Interviewer: The target is a conserved protein of the DIM6/NTAB family, from Micrococcaceae.

Target sequence: MTLTHEPHTAAWDTDLSLGNLRSGLSAFPTGVVALAGLADDVPEVMVSSSFGVGISWEPALVSFSAQNSSRTWPRLRRAGAIGVSLLAADQTPLCRQLASREGARFAGLDVHRSPHDALLIGGSSLWLETRVHAEVPAGDHTVVLLEVTAFADHTDTAPPAALHRNLFHGLRAL

Starting minibinder: SDDDDEDDEGLTDDQYLKRASGLLDKFEALMKKWKENGKDEKYIKKAAKVYKKIDDAYDDVMVLIDVGKYRSIVDNYEEQQ

The predicted pose of the binder on its target:
């Protein structure tokens, strides 16, 4: 183990302005998911680049962060089951439509229902059926914990996209 | 209305999506003009107004890669105002 003599070098960036922070943190690759369900028989969908897996294995928990200003999350959270669709590499053009807070977000989509009536996007890499486990305040967001109740793995036929440095990438094994 | 696309009340679902998508195109065009015109403040000032409408229209701006290359510039401009 070698420790540097100067731990406070210029290599550390303490400028946490929003633009600098978003640029710096874009170095973390993420998946992009669509979250969808029927809230009082109305289909709702939103997109997240903050999805995390392996939050817990017993119970099986995954997570995402919803902006506190989200207009969709207050409606979607009323769904009895929420579908999570990991967007495939060829589905990245849907992000404009799916990320919109309003409008015909489902137009032209192949939408599937899970056993408990979560909504899933056809052609995606991974489907999760979930239900809300908890919501935890986290600054200007709420961290939503979702319990997984079923899944379907389609990655062999629909490889996922990764978001990194504000660009979508395919995946290639090392 | 003005030069901004601020008249979105009464829009159909399809018209809303078209207008929201148009904000992304308008933002990119303004930032290109800003870069091409010596970083003239009038372009980034207008782009920042459009960016606020984009942030209001979309749940996750990080997935909007068509504006992503300019996002940090506008965020920093807004922080300095």
């Amino acid at each position: 183990m070698t420790l540097t003599h100067e731990p406070h070098t210029a290599a550390w960036d303490t400028d946490l302005s929003l633009g600098n922070l978003r640029s710096g943190l874009s170095a973390f690759p993420t998946g992009v998911v669509a979250l969808a369900g029927l809230a009082d028989d109305v289909p709702e969908v939103m997109v997240s680049s903050s999805f995390g897996v392996g939050i817990s294995w017993e119970p099986a928990l995954v997570s995402f962060s919803a902006q506190n200003s989200s207009r969709t999350w207050p409606r979607l959270r009323r769904a009895g089951a929420i579908g999570v669709s990991l967007l495939a590499a060829d589905q990245t053009p849907l992000c404009r439509q799916l990320a919109s807070r309003e409008g015909a977000r489902f137009a032209g989509l192949d939408v599937h229902r899970s056993p408990h009536d979560a909504l899933l996007i056809g052609g995606s890499s991974l489907w999760l059926e979930t239900r809300v486990h908890a919501e935890v305040p986290a600054g200007d967001h709420t961290v939503v914990l979702l319990e997984v109740t079923a899944f379907a793995d389609h990655t062999d036929t629909a490889p996922p996209a990764a978001l990194h440095r504000n660009l979508f990438h395919g995946l290639r094994a090392l | 209305s003005d030069d901004d696309d601020e008249d979105d009340e009464g829009l159909t679902d399809d018209q809303y999506l078209k207008r929201a998508s148009g904000l992304l195109d308008k933002f990119e065009a303004l930032m290109k003009k800003w870069k091409e015109n010596g970083k003239d403040e009038k372009y980034i000032k207008k782009a920042a107004k459009v960016y606020k409408k984009i942030d209001d229209a979309y749940d996750d701006v990080m997935v909007l890669i068509d504006v992503g290359k300019y996002r940090s510039i506008v965020d920093n401009y807004e922080e300095q105002q």

Designer: All structures and effects on binding here are a model's predictions, presumably reasonable guesses, and none is measured.

Interviewer: What does the first step do, changing the binder's isoleucine 65 to glycine and aspartate 75 to glutamate?

Designer: It is expected to hurt badly. In helix 3, Ile65 rests against target Asn166, Leu167 and Phe168, while Asp75 meets target Leu18 and Gly19 and forms a salt bridge with Arg22. The variant cannot be placed reliably. Glycine removes a hydrophobic side chain and loosens helices, a plausible cause, though the longer acid may contribute.

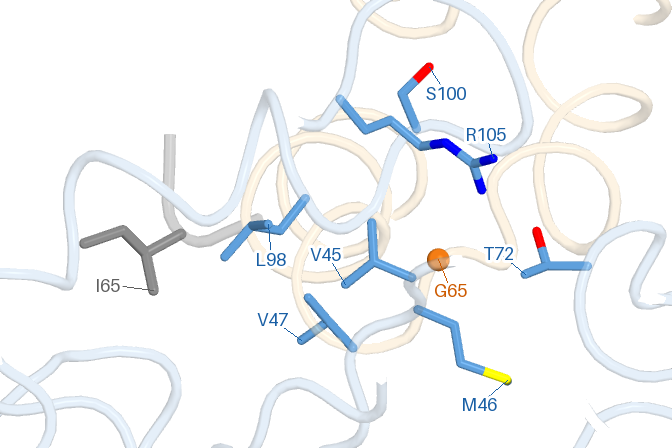
Isoleucine 65 to glycine, overlaid on the earlier pose near target Val47, Thr72 and Leu98, with the old side chain gray, the new orange and target residues blue. Here and below, any dashes link polar atoms that lie close in one sampled model; the text counts only contacts that most of the models share.

Interviewer: And leucine 17 to tryptophan with serine 21 to glutamine?

Designer: These replacements are expected to hurt. Both sit in helix 1, where Leu17 lies against target Gly103 and Ala104, and Ser21 hydrogen-bonds to target Arg96. No dependable pose emerges, perhaps because larger side chains crowd this close approach.

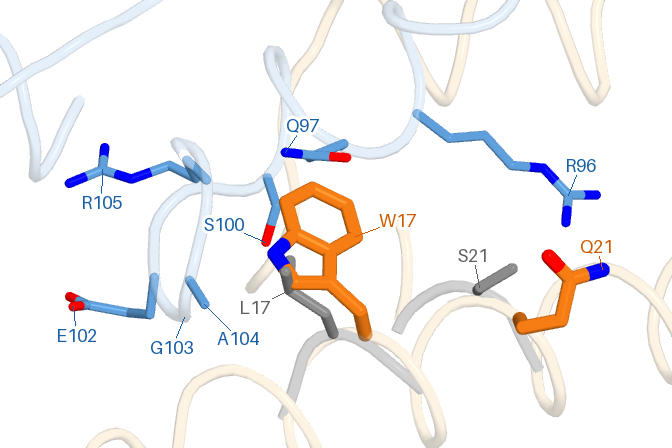
Leucine 17 to tryptophan and serine 21 to glutamine, overlaid on the earlier pose near target Arg96, Gly103 and Ala104.

Interviewer: What about leucine 17 to valine and methionine 62 to glutamine?

Designer: Expect that to hurt a great deal. The binding arrangement becomes uncertain. Valine may fall short of the target loop that Leu17 reaches. Met62, in the binder's loop, only grazes target Ser49, Leu163 and Asn166, but its share cannot be separated.

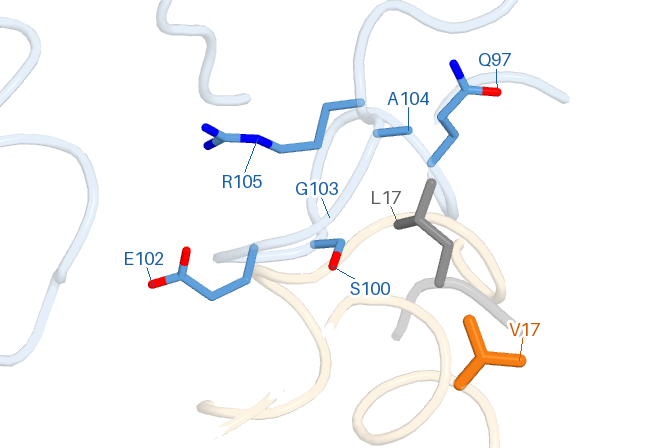
Leucine 17 to valine, overlaid on the earlier pose near target Gly103 and Ala104.

Interviewer: How do leucine 24 to valine and aspartate 25 to tyrosine fare?

Designer: They are expected to hurt severely. Both original helix 1 residues hold target Arg96, leucine through nonpolar contact and aspartate through a salt bridge. The variant has no trustworthy pose. Shortening one partner and removing the other's charge probably leaves that arginine poorly held.

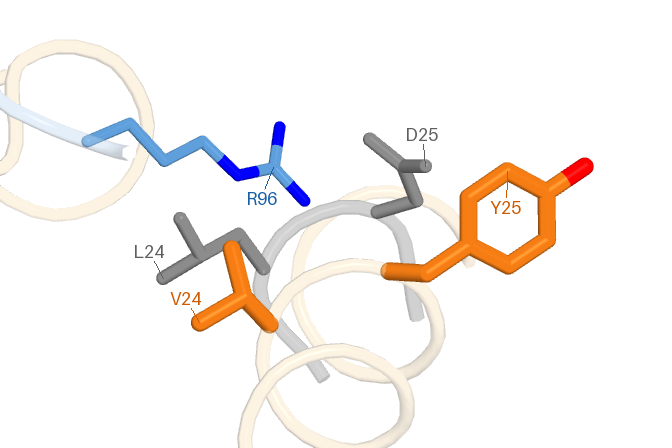
Leucine 24 to valine and aspartate 25 to tyrosine, with target Arg96.

Interviewer: Suppose we change serine 21 to aspartate and alanine 48 to valine?

Designer: That is expected to hurt, and the model cannot settle on a placement. An acid near target Arg96 sounds attractive, but it may not reproduce serine's hydrogen bond. Alternatively, valine may disturb helix 2, where Ala48 has no lasting contact with the target.

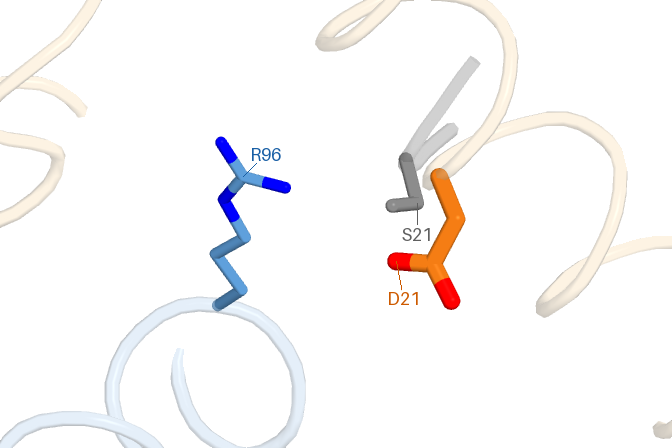
Serine 21 to aspartate, with target Arg96.

Interviewer: What of aspartate 14 to glutamate with leucine 17 to valine?

Designer: This pair is expected to hurt greatly, again leaving the pose unresolved. Asp14, in helix 1, only brushes target Ala104, and glutamate keeps its charge. Valine at 17 has now fared poorly with different partners, making it the likelier culprit. The starting sequence remains the working design.

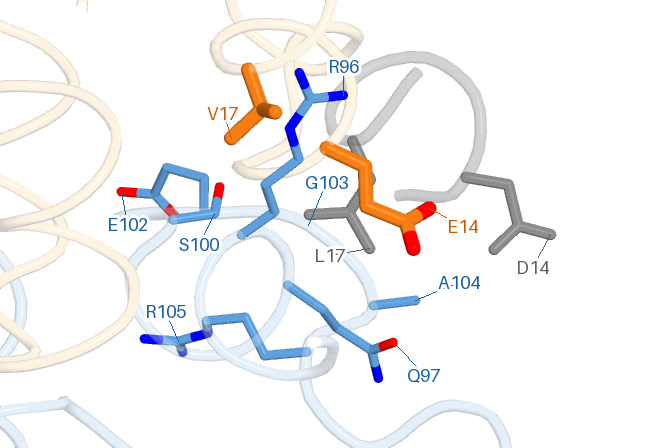
Leucine 17 to valine and aspartate 14 to glutamate, overlaid on the earlier pose near target Gly103 and Ala104.

Interviewer: What happens with aspartate 55 to leucine and methionine 62 to aspartate?

Designer: They are expected to help, and both enter the working design. Position 55, in helix 2, keeps its hydrogen bond to target Arg101, which uses the binder's backbone and so needs no particular side chain. Asp62 still skims target Ser49 and Leu163, but no longer Asn166. Nearby, binder Asp59 gains contact with target Ser70 and a hydrogen bond to the backbone of target Arg71. The binder's loop may sit better, though neither replacement can take sole credit.

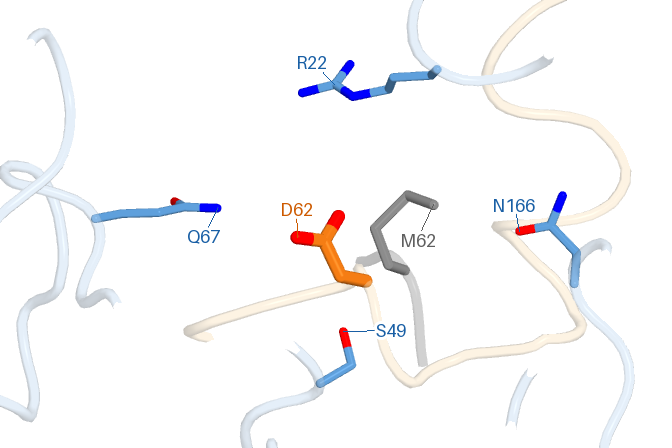
Methionine 62 to aspartate, with target Arg22, Ser49, Gln67 and Asn166.

Interviewer: And aspartate 13 to glutamate with leucine 17 to isoleucine?

Designer: Little change is expected, so neither is kept. Both helix 1 positions still lie against target Gly103 and Ala104, and Glu13 adds a backbone-to-backbone hydrogen bond with that alanine. Isoleucine matches leucine's size, suggesting that position 17 wants a medium hydrophobic side chain.

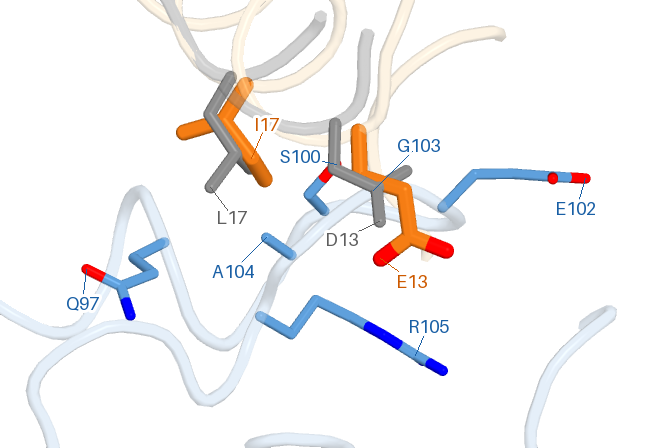
Leucine 17 to isoleucine and aspartate 13 to glutamate, with target Gln97, Gly103 and Ala104.

Interviewer: How about isoleucine 65 to valine and asparagine 76 to glutamine?

Designer: The expected effect is about neutral, and the working design stands. Val65 still meets target Asn166, Leu167 and Phe168, so a smaller nonpolar group seems sufficient. Gln76, in helix 3, stays marginal near target Gly19 and Asn20. Binder Asp56 loses its salt bridge to target Arg71, and binder Asp59 its bond to the backbone of target Thr72, at no evident net cost.

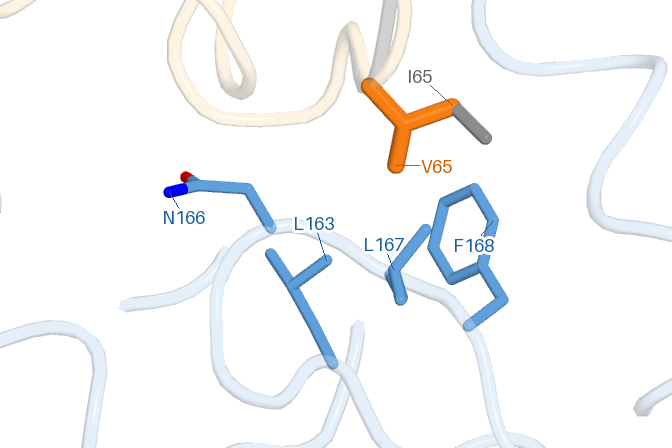
Isoleucine 65 to valine, with target Leu163, Asn166, Leu167 and Phe168.

Interviewer: What follows from valine 63 to isoleucine and leucine 64 to valine?

Designer: These loop replacements are expected to hurt. Ile63 keeps target Val32, Val47 and Ser49 but loses Ser48 and Cys95. Leu64 sits firmly against target Cys95 and Arg96, which valine hardly reaches. Binder Ser21 also loses a backbone hydrogen bond to target Arg96, and binder Asp59 lets go of target Ser70. The fit here seems sensitive to shape.

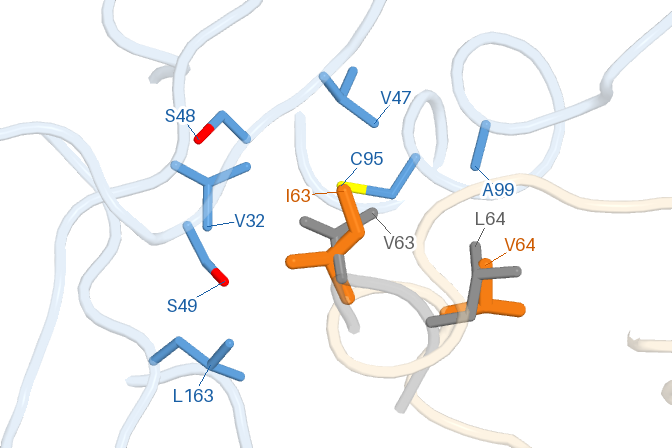
Valine 63 to isoleucine and leucine 64 to valine, with target Val32, Val47, Ser48, Ser49 and Cys95.

Interviewer: And tyrosine 58 to glutamine with aspartate 59 to serine?

Designer: The prediction is that they hurt heavily. In the binder's loop, Tyr58 lies across target Arg96, Ala99 and Ser100. Asp59 forms a salt bridge with target Arg101 and hydrogen bonds with Ser70, Arg71, Thr72 and Ala99. No credible pose remains, probably because the ring and the charge disappear together.

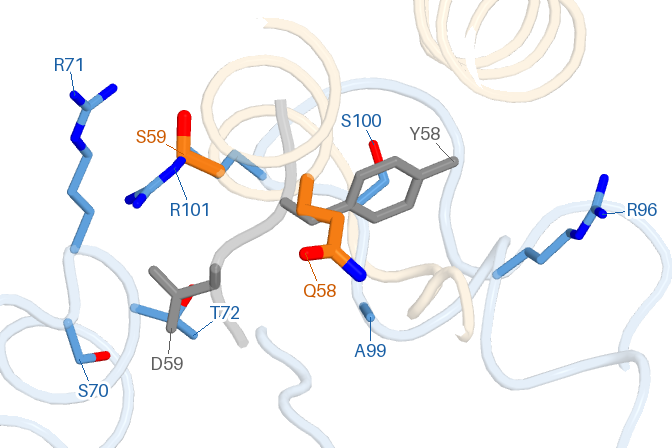
Tyrosine 58 to glutamine and aspartate 59 to serine, overlaid on the earlier pose near target Ser70, Arg96, Ala99 and Arg101.

Interviewer: What about aspartate 13 to lysine and isoleucine 65 to proline?

Designer: That combination is expected to help, and is carried forward. Lys13 keeps target Gly103 and Ala104 and adds the backbone bond also seen with glutamate, so that bond alone is an unlikely explanation. Pro65 retains target Asn166, Leu167 and Phe168, and its rigid ring may suit the start of helix 3. Binder Leu17 gains target Gln97, and binder Asp59 gains a salt bridge to target Arg105 while losing Ser70. Binder Asp56 loses its bridge to target Arg71.

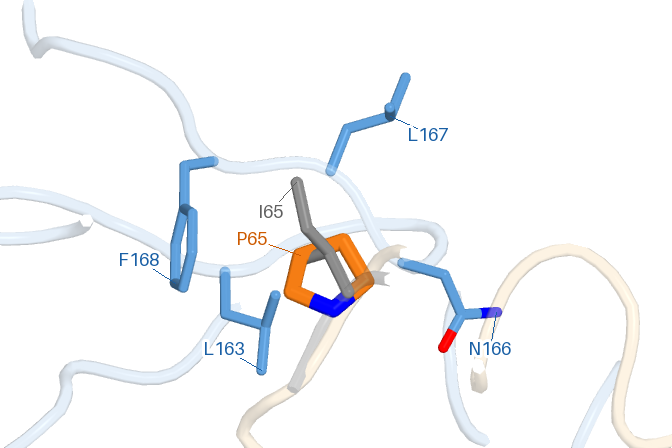
Isoleucine 65 to proline, with target Leu163, Asn166, Leu167 and Phe168.

Interviewer: How do valine 61 to leucine and aspartate 66 to threonine do?

Designer: They are expected to help, and join the working design. The contacts do not explain why. Loop position 61 has no consistent target contact either way, and in helix 3, Thr66 trades a salt bridge with target Arg96 for a faint touch. Binder Asp59, Val63 and Leu64 also lose contacts with target Thr72, Val32 and Cys95, respectively.

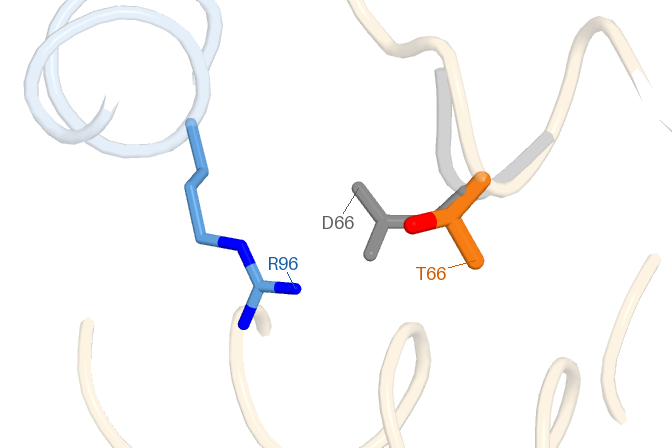
Aspartate 66 to threonine, with target Arg96.

Interviewer: And tyrosine 16 to valine with leucine 64 to alanine?

Designer: This step is expected to hurt substantially. Val16, in helix 1, keeps tyrosine's contacts with target Glu102 and Gly103, but Ala64 no longer reaches target Arg96. Binder Lys13 loses target Gly103, and binder Asp56 and Asp59 lose backbone bonds to target Arg101 and Gln67, respectively. Shortening Leu64 again accompanies a setback, making it the main suspect.

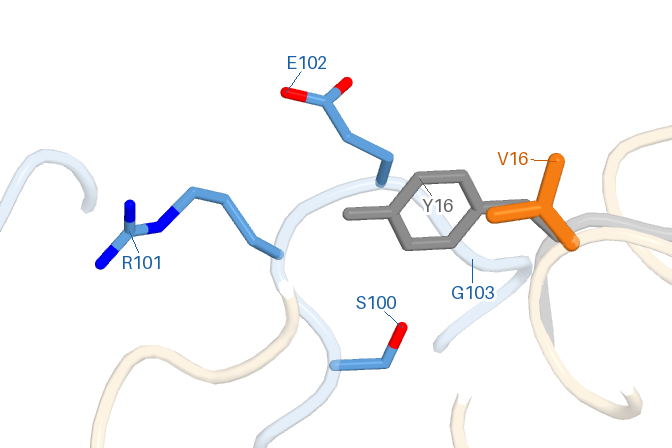
Tyrosine 16 to valine, with target Ser100, Arg101, Glu102 and Gly103.

Interviewer: What about tyrosine 16 to glutamate and serine 72 to methionine?

Designer: Both are kept, since together they are expected to help. Glu16 still meets target Glu102 and Gly103, so a ring seems unnecessary there. Met72, in helix 3, lies against target Gly19 as serine does, while binder Asp59 loses its backbone bond to target Gln67. The contacts leave the gain unexplained, although both new residues generally favor helices.

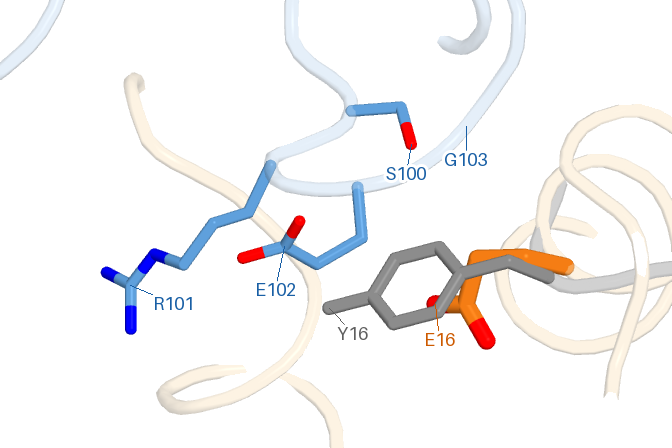
Tyrosine 16 to glutamate, with target Ser100, Arg101, Glu102 and Gly103.

Interviewer: Which design is best overall?

Designer: This latest one, predicted to be far better than the start, with a confidently modelled interface. It carries Lys13, Glu16, Leu55, Leu61, Asp62, Pro65, Thr66 and Met72.

Final sequence: SDDDDEDDEGLTKDQELKRASGLLDKFEALMKKWKENGKDEKYIKKAAKVYKKILDAYDDLDVLPTVGKYRMIVDNYEEQQ

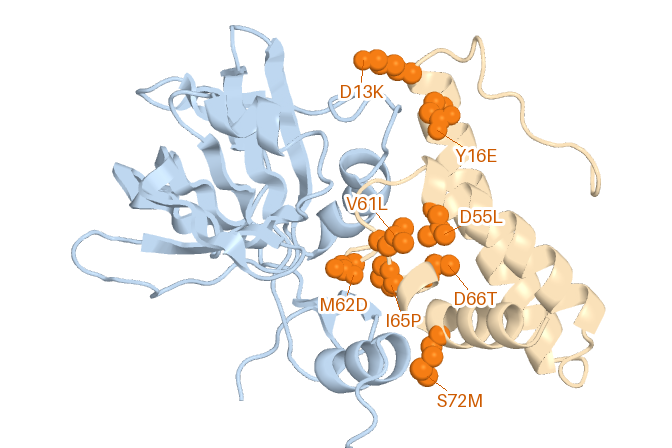
The final complex, with the target pale blue, the binder pale orange and side chains that differ from the start as orange spheres.

Interviewer: So what does this target want from a binder?

Designer: The predictions favor a close fit around target Arg96 and Arg101. For Arg96, the binder supplies a small hydrogen-bonding serine at 21, an acid at 25, leucines at 24 and 64, and an aromatic ring at 58. Target Arg101 takes backbone hydrogen bonds from binder positions 55 to 58 and a salt bridge from binder Asp59, which also pairs with target Arg105.

Around that core, they favor leucine or isoleucine at binder position 17, valine at 63 against target Val47 and Cys95, and a compact nonpolar residue such as proline at 65 against target Asn166 and Phe168. Binder positions 13 and 16 accept charged side chains along the target's Glu102 to Ala104 loop, and 66 needs no acid.

The predictions disfavor glycine at binder position 65, valine or tryptophan at 17, larger residues at 21 or 63, shortening Leu24 or Leu64, and giving up Asp25, Tyr58 or Asp59. Since replacements come in pairs, each individual preference remains an inference.